# Side-chain replacements in an antibody Fv directed at cold shock protein 2

The target is cold shock protein 2 from Planctomycetia: MSQGTIKKLTDKGFGFIQGERGDIFFHLSSCDDCQFDDLREGQLVEYTEGQGPKGPRAENVRLIEG

The starting Fv has heavy (HC) and light (LC) variable domains: VH: QVQLVQSGAEVKKPGSSVKVSCKASGGTSKLLYVSWVRQAPGQGLEWMGWIWLVGGNVNYAQKFQGRVIITADESSNTAYMELNSLKSEDTAVYYCAKLYFYYFGKKKEYDDNDLDIWGQGTMVTVSS VL: DIVLTQTPLSLPVSLGDQASISCRSSQSLSKSNGNTYLHWYLQKPGQSPKLLIYKASNRASGVPDRFSGSGSGTDFTLKISRVEAEDLGVYFCSQTYKVKEITFGAGTKLELK

Folding the sequences together gives this model.
């Protein structure tokens, strides 16, 4: 599991996480145990790095409590 | 205004599969999400899943997980729904739709205020 | 899954009557952002469903003002102040509170006595 900070959330159901190796895209379908519209920029998340049709993306995105 | 045009009616035998297409045409906007919703004769609406056309992400209703495959061709603005292992209870009209996902839109005044666009429906009859 | 229970399932009316349809959700459909993720559809005979009301109380474009929606949390109502012939059909509530598991109510058939 990687960790990062929510950098951007769009009103189209996707966003970007700022990770150690740069920004990574994620889609609301990859949110685990949280709902996309409850997320805020600056929140800490954990995720697994995966691949989508248009390049790297975060999967299994979940909030880190704290 | 965008229109959703679906493929024609189909008659299928039990145990077979069906693949219904849904093409967006007209207007200037691309669809972001396409849902599939079915309605058996005289019955209510069942949401089957959606696809995010740009990224290809899918999400299936739990009831249909493992039997439905939703795909899309972004270049042709076409979505597809394939339902496998058909049974007589799968006899229904299958709709594609752009459903309103309100929490994506933070502003009330954007051009998608009509919000929902439904295809004409595709009757799929499963009979021996 | 979020279960939506509509009552009544059949609502016989005369033209000009006021009609009231209920939808009850198994959990709250309101989020802290102030939005309520409950919507109403009308399906006229032989047609695809059409959105009438979104976010509990907002009329979709072109929907006459005789339609009104109200409610928050778990209890929702659609009212028609004076039923016209074009209003006959089946009314569904729907929730997108869980966009990963969208659900519909069973429907309320508005029909002539």
């Amino acid at each position: 599991m990687s960790q990062g900070t929510i950098k951007k959330l769009t009103d189209k159901g996707f966003g970007f996480i700022q990770g150690e190796r740069g920004d990574i895209f994620f889609h609301l379908s990859s949110c685990d145990d949280c709902q996309f519209d409850d997320l805020r920029e600056g929140q800490l998340v954990e995720y697994t790095e995966g691949q989508g049709p248009k390049g790297p993306r975060a999967e299994n995105v979940r909030l880190i409590e704290g | 205004q965008v229109q959703l045009v679906q493929s024609g009616a189909e008659v299928k035998k039990p145990g077979s599969s069906v693949k219904v297409s849904c093409k967006a045409s007209g207007g200037t906007s691309k669809l972001l999400y396409v849902s599939w919703v079915r309605q058996a004769p005289g019955q209510g609406l069942e949401w089957m899943g959606w696809i995010w056309l740009v990224g290809g992400n899918v999400n299936y209703a739990q009831k249909f997980q493992g039997r439905v495959i939703i795909t899309a061709d972004e270049s042709s603005n076409t979505a597809y729904m394939e339902l496998n292992s058909l049974k007589s209870e799968d006899t229904a009209v299958y709709y594609c739709a752009k459903l309103y996902f309100y929490y994506f839109g933070k502003k009330k005044e954007y051009d998608d205020n009509d919000l929902d666009i439904w295809g004409q429906g595709t009757m799929v009859t499963v009979s021996s | 899954d979020i279960v939506l229970t509509q009552t009544p399932l059949s609502l016989p009316v005369s033209l000009g009557d006021q009609a009231s349809i209920s939808c009850r959700s198994s959990q709250s459909l309101s989020k802290s952002n102030g939005n309520t993720y409950l919507h109403w559809y009308l399906q006229k005979p032989g047609q695809s469903p059409k959105l009438l009301i979104y976010k509990a109380s907002n009329r979709a474009s072109g929907v006459p003002d005789r339609f009104s929606g109200s409610g928050s949390g778990t209890d929702f109502t659609l009212k028609i102040s004076r039923v016209e012939a074009e209003d006959l059909g089946v009314y569904f509530c729907s929730q997108t509170y869980k966009v990963k598991e969208i659900t519909f109510g069973a429907g309320t058939k508005l029909e002539l006595k």

Numbering runs sequentially along each chain, and residues without an HC or LC label belong to the target. All structures and outcomes are computational predictions, not measurements.

The site spans strands bearing Phe14, Phe25 and His27, a loop bearing Asp11 and Lys12, and helical segments around Leu28 and Asp37. Initially, HC Tyr33, HC Trp50, HC Trp52 and HC Asn57 surround His27, while HC Tyr103, LC Lys31 and LC Tyr37 meet Asp37.

## 1. HC Tyr33 to Phe, HC Tyr103 to Leu, LC Val99 to Tyr

Per the model, these replacements probably lower affinity. No reliable pose emerges, but Phe lacks the hydroxyl with which HC Tyr33 hydrogen-bonds to His27 and the Lys12 backbone, a plausible cost.

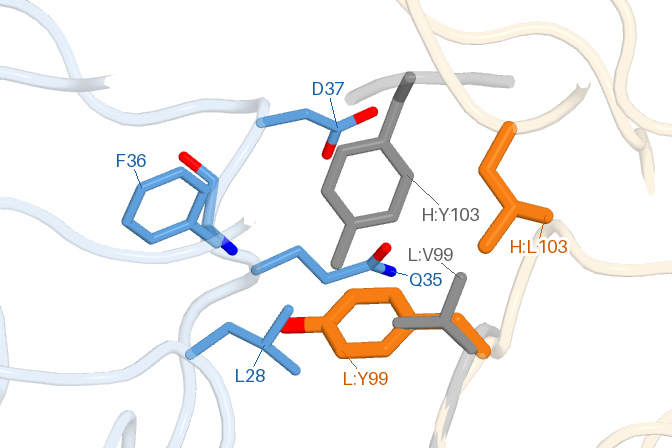
LC Val99 to Tyr and HC Tyr103 to Leu are overlaid on the earlier pose near Leu28 and Asp37, with old side chains gray, new ones orange and target residues blue. Only one of the repeated predictions is pictured each time, with dashes for its possible hydrogen bonds; the discussion ignores those that don't recur across predictions.

## 2. HC Tyr33 to Asn, HC Tyr103 to Val, LC Tyr97 to Arg

This sequence is predicted to bind more loosely, in an uncertain orientation. Asn may be too short to reproduce the HC Tyr33 bonds, and Val offers less surface to Leu28, Phe36 and Asp37.

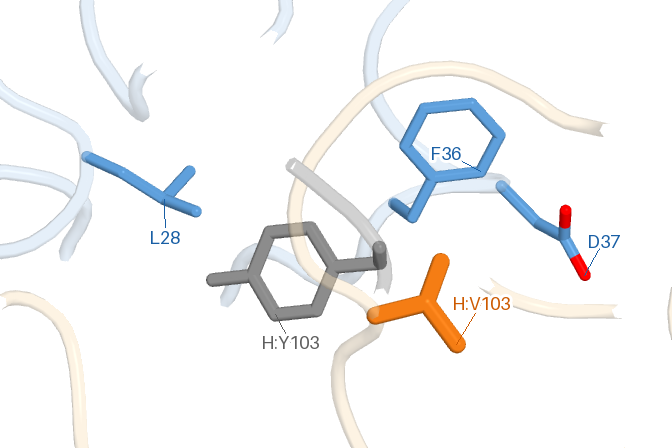
HC Tyr103 to Val is shown with Leu28, Phe36 and Asp37.

## 3. HC Tyr33 to Asn, HC Trp52 to Phe, LC Lys31 to Arg

The expected effect is a looser hold. Arg preserves the positive charge facing Asp37, whereas both HC replacements shrink side chains that pack against His27. Without a dependable structure, their roles remain conjectural.

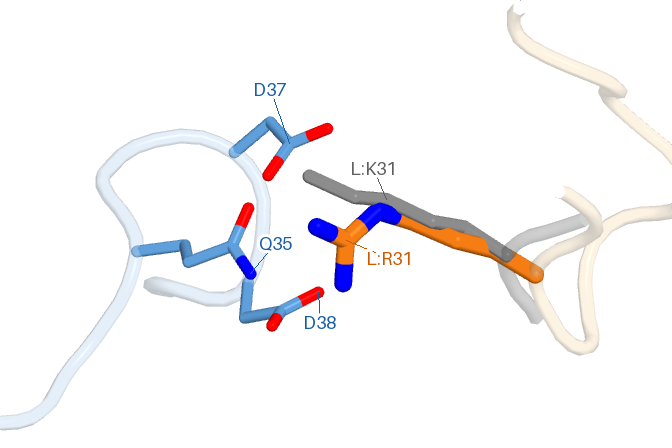
LC Lys31 to Arg is overlaid on the earlier pose near Gln35, Asp37 and Asp38.

## 4. HC Tyr33 to Leu, HC Trp52 to Tyr, LC Lys31 to Met

In simulations, this mutant is predicted to bind less favorably than the start. Its contacts are unresolved, although Leu cannot supply the tyrosine's hydrogen bonds and neutral Met cannot keep the salt bridge to Asp37.

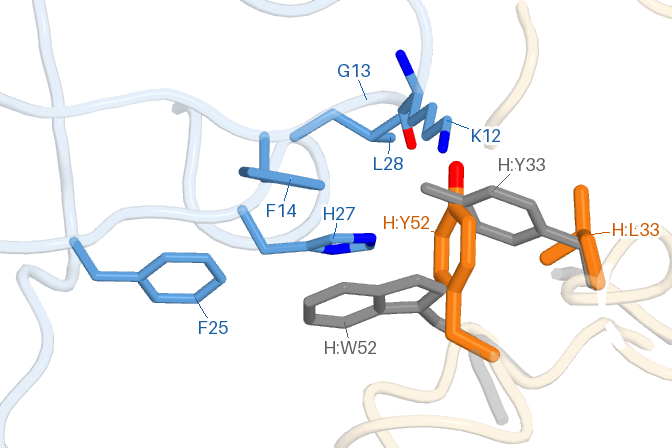
HC Trp52 to Tyr and HC Tyr33 to Leu are overlaid on the earlier pose near Lys12, Phe14, Phe25 and His27.

## 5. LC Asn33 to His, LC Tyr97 to His, LC Lys100 to Gln

Predicted binding deteriorates, so the start remains the working design. The first two positions only graze the target, while LC Lys100 hydrogen-bonds to the Cys31 backbone. Disturbing that bond may matter, but no trustworthy pose confirms it.

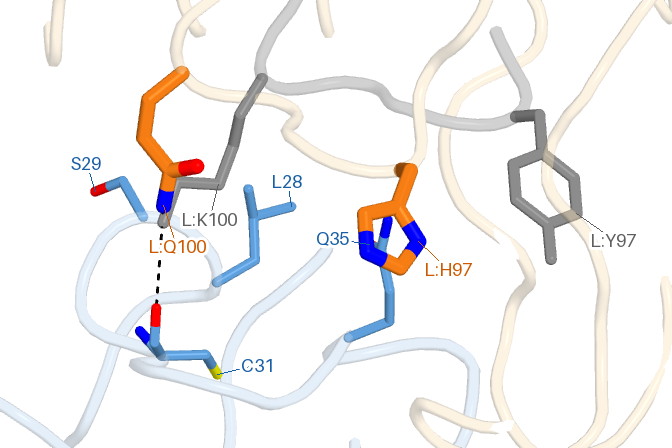
LC Lys100 to Gln and LC Tyr97 to His appear with Leu28, Cys31 and Gln35.

## 6. HC Leu32 to Asp, HC Asn57 to Val, LC Lys31 to Arg

In short, the model expects better binding, and this becomes the working design. HC Asp32 forms a salt bridge with Lys12 where Leu has no steady contact, and LC Arg31 moves the LC salt bridge from Asp37 to Asp38. These charge pairs may outweigh the hydrogen bonds to Ser29 and Arg57 that HC Val57 gives up.

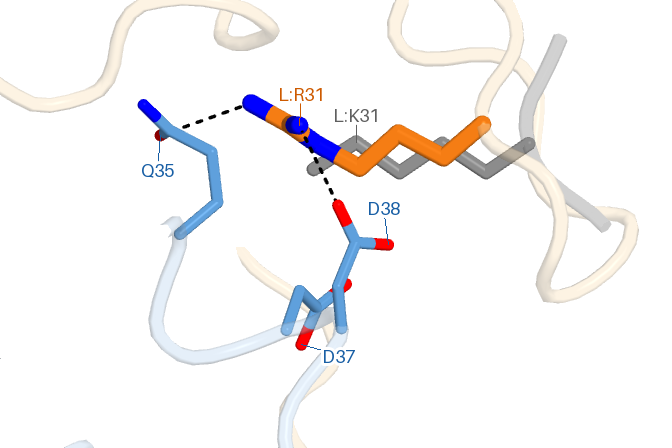
LC Lys31 to Arg is shown with Gln35, Asp37 and Asp38.

## 7. HC Asp32 to Leu, LC Arg31 to Leu

According to the model, this pair probably lowers affinity sharply. The pose is uncertain, but leucines cannot form salt bridges with Lys12 or Asp38, which supports a role for at least one of those charge pairs.

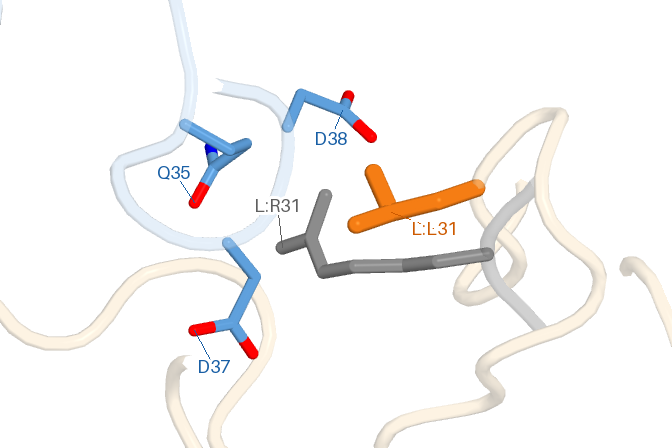
LC Arg31 to Leu appears with Gln35, Asp37 and Asp38.

## 8. HC Trp52 to Tyr, HC Tyr103 to Arg, HC Phe104 to Arg

This sequence is predicted to bind far more loosely and cannot be placed reliably. In the working design, HC Phe104 lies against Asp11, Lys12, Gly13, Leu28 and Phe36. That partly nonpolar surface probably accommodates adjacent arginines poorly, despite the acidic residues nearby.

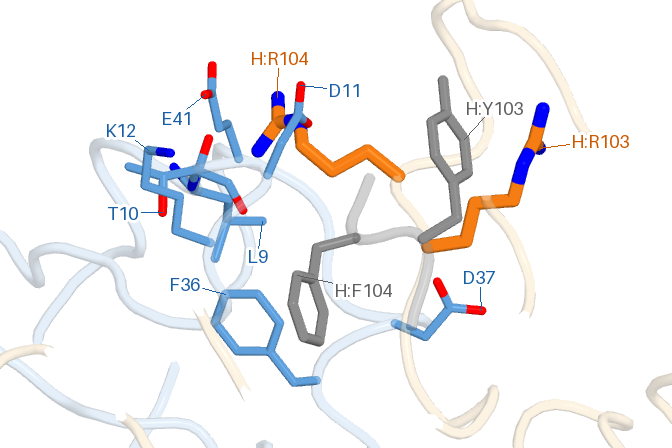
HC Phe104 to Arg and HC Tyr103 to Arg appear with Asp11, Lys12, Phe36 and Asp37.

## 9. HC Val54 to Ile, HC Gly55 to Ser

The computed effect is a much looser hold. The original residues hydrogen-bond through their backbones to Lys54 and Arg57, respectively. Glycine permits unusual backbone angles, so replacing it may distort the loop, though the mutant's geometry is unresolved.

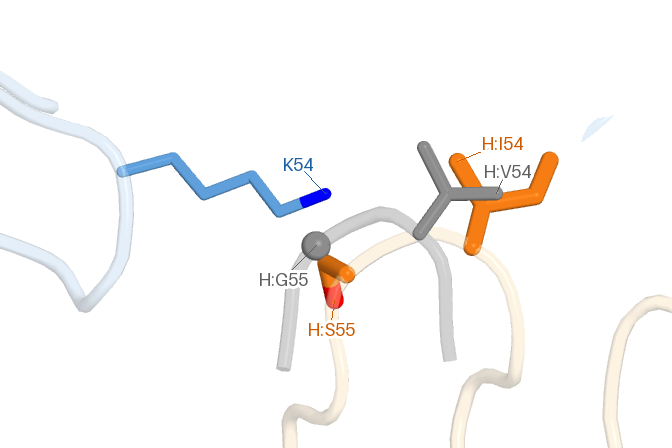
HC Val54 to Ile and HC Gly55 to Ser are shown with target Lys54.

## 10. HC Asp32 to Ser, HC Tyr103 to Trp, HC Phe104 to Asn

This mutant is expected to bind less favorably than the working design. HC Trp103 packs against Asp11 and Phe36, and HC Asn104 hydrogen-bonds to Asp37 and Leu39. These gains apparently fail to repay the loss of the Lys12 salt bridge and the broad packing of HC Phe104.

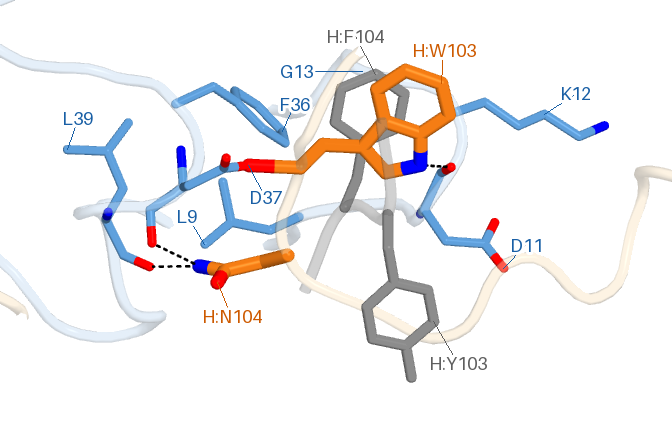
HC Phe104 to Asn and HC Tyr103 to Trp appear with Asp11, Phe36, Asp37 and Leu39.

## 11. HC Val57 to Asn, HC Tyr102 to Phe, HC Tyr103 to Leu

Modelled binding improves, and all three replacements are carried forward. HC Asn57 recovers its hydrogen bonds to Ser29 and Arg57, and HC Tyr33 again packs against His27. Since HC Phe102 loses the tyrosine's contact with Asp37 and HC Leu103 only brushes that residue, the restored amide is a plausible contributor, though it is not tested alone.

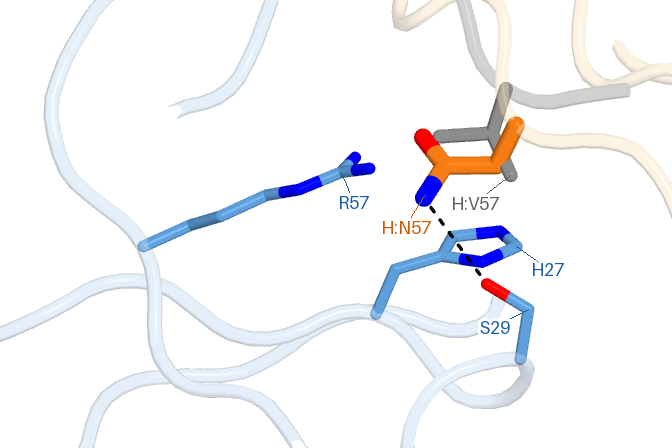
HC Val57 to Asn is shown with target His27, Ser29 and Arg57.

## 12. HC Tyr33 to Lys, HC Asn57 to Lys

The model indicates that these replacements probably reduce affinity greatly, and it yields no secure pose. Both original residues pack against His27 and form hydrogen bonds. Lysines may disrupt this arrangement while bringing positive charge toward Lys12 and Arg57.

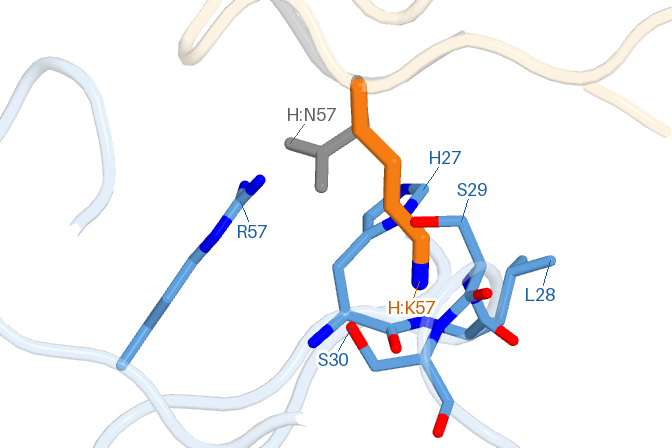
HC Asn57 to Lys is overlaid on the earlier pose near target His27, Ser29 and Arg57.

## 13. HC Trp52 to Phe, HC Leu103 to Phe

This sequence is predicted to bind more tightly and becomes the working design. Where Leu scarcely reaches the target, HC Phe103 contacts Asp11, Lys12, Gly13, Leu28, Phe36 and Asp37. This packing may compensate for the smaller HC Phe52 losing Phe25, and for a lost salt bridge between HC Glu74 and Lys54.

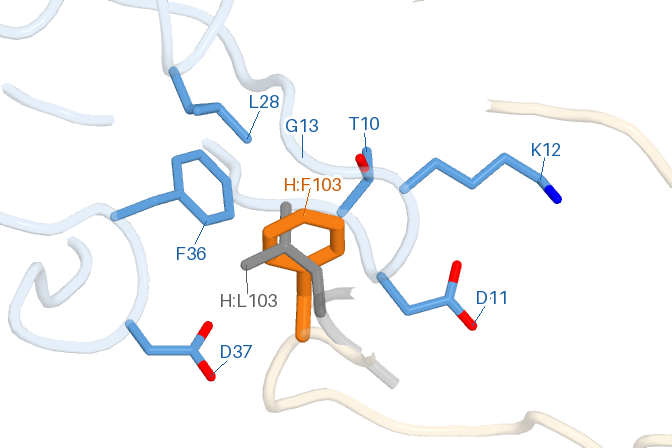
HC Leu103 to Phe appears with Asp11, Lys12, Gly13, Leu28, Phe36 and Asp37.

## 14. HC Trp50 to Val, LC Lys100 to Phe

The expected result is a far weaker hold, with no well-defined pose. Val is probably too small to cover His27 and Leu28 as HC Trp50 does, and Phe cannot reproduce the lysine's hydrogen bond to Cys31.

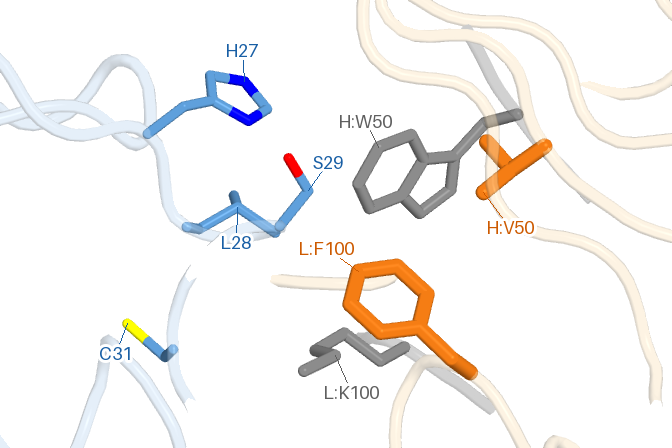
LC Lys100 to Phe and HC Trp50 to Val appear with His27, Leu28 and Cys31.

## 15. HC Phe52 to Trp, HC Gly105 to Asp

In simulations, this mutant is predicted to bind more favorably, and both replacements are kept. The larger ring regains Phe25, while HC Asp105, like Gly, makes no steady contact but may influence loop shape. Elsewhere, HC Phe104 gains packing against Asp37 and HC Lys106 against Asp11, although HC Asp32 loses its salt bridge.

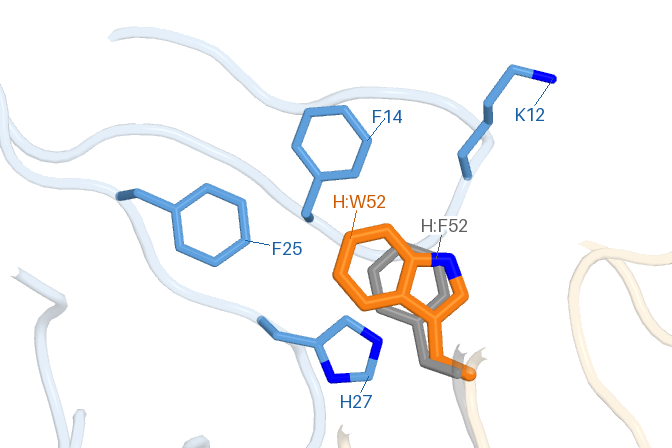
HC Phe52 to Trp is shown with Phe14, Phe25 and His27.

## 16. HC Tyr33 to Gln, HC Phe102 to Asn, HC Lys106 to His

In brief, much worse binding is predicted, and the working design stands. HC Gln33 keeps none of the tyrosine's contacts, the pose shifts, and HC Trp52 leaves Phe14 and Phe25. New packing of HC Asn102 and HC His106 against Asp37 apparently cannot compensate.

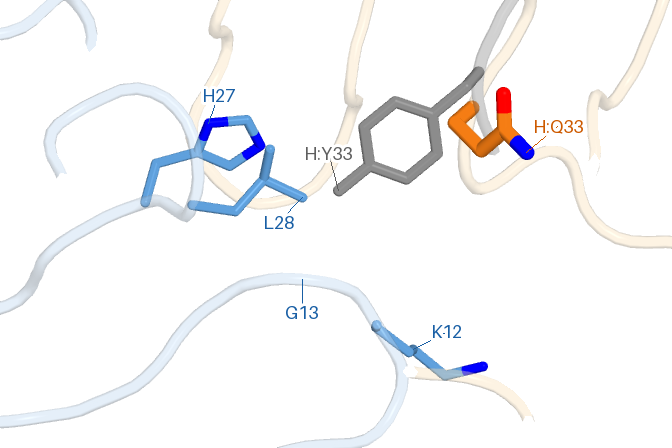
HC Tyr33 to Gln appears with Lys12, Gly13, His27 and Leu28.

## The final design and the target's preferences

Mutant 15 is the best design, with predicted binding far better than the start: VH: QVQLVQSGAEVKKPGSSVKVSCKASGGTSKLDYVSWVRQAPGQGLEWMGWIWLVGGNVNYAQKFQGRVIITADESSNTAYMELNSLKSEDTAVYYCAKLYFFFFDKKKEYDDNDLDIWGQGTMVTVSS VL: DIVLTQTPLSLPVSLGDQASISCRSSQSLSRSNGNTYLHWYLQKPGQSPKLLIYKASNRASGVPDRFSGSGSGTDFTLKISRVEAEDLGVYFCSQTYKVKEITFGAGTKLELK

Its net replacements are HC Leu32 to Asp, HC Tyr102 to Phe, HC Tyr103 to Phe, HC Gly105 to Asp and LC Lys31 to Arg.

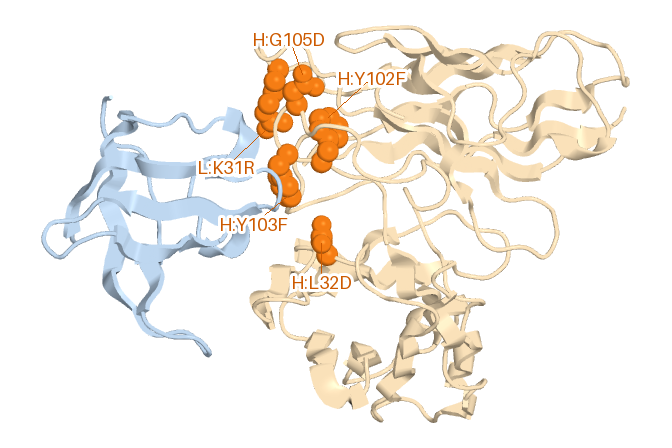
The final complex shows the target in pale blue, the binder in pale orange and side chains differing from the start as orange spheres.

The predictions favor aromatic packing and hydrogen bonding around His27: HC Tyr33 bonding to it and the Lys12 backbone, HC Trp50 covering Leu28, HC Trp52 reaching Phe14 and Phe25, and HC Asn57 bonding to Ser29 and Arg57. HC Phe103 and HC Phe104 suit the surface between the Asp11 loop and Phe36. Polar partners complete the interface, with LC Arg31 at Asp38, LC Tyr37 at Asp37 and LC Lys100 at the Cys31 backbone.

Because replacements come in groups, individual effects remain inferences. Still, every mutant lacking HC Tyr33 or LC Lys100 fares worse. The predictions also disfavor combinations that put lysines beside His27, put arginines at HC 103 and 104, enlarge HC Val54 and HC Gly55, or remove the positive charge at LC 31.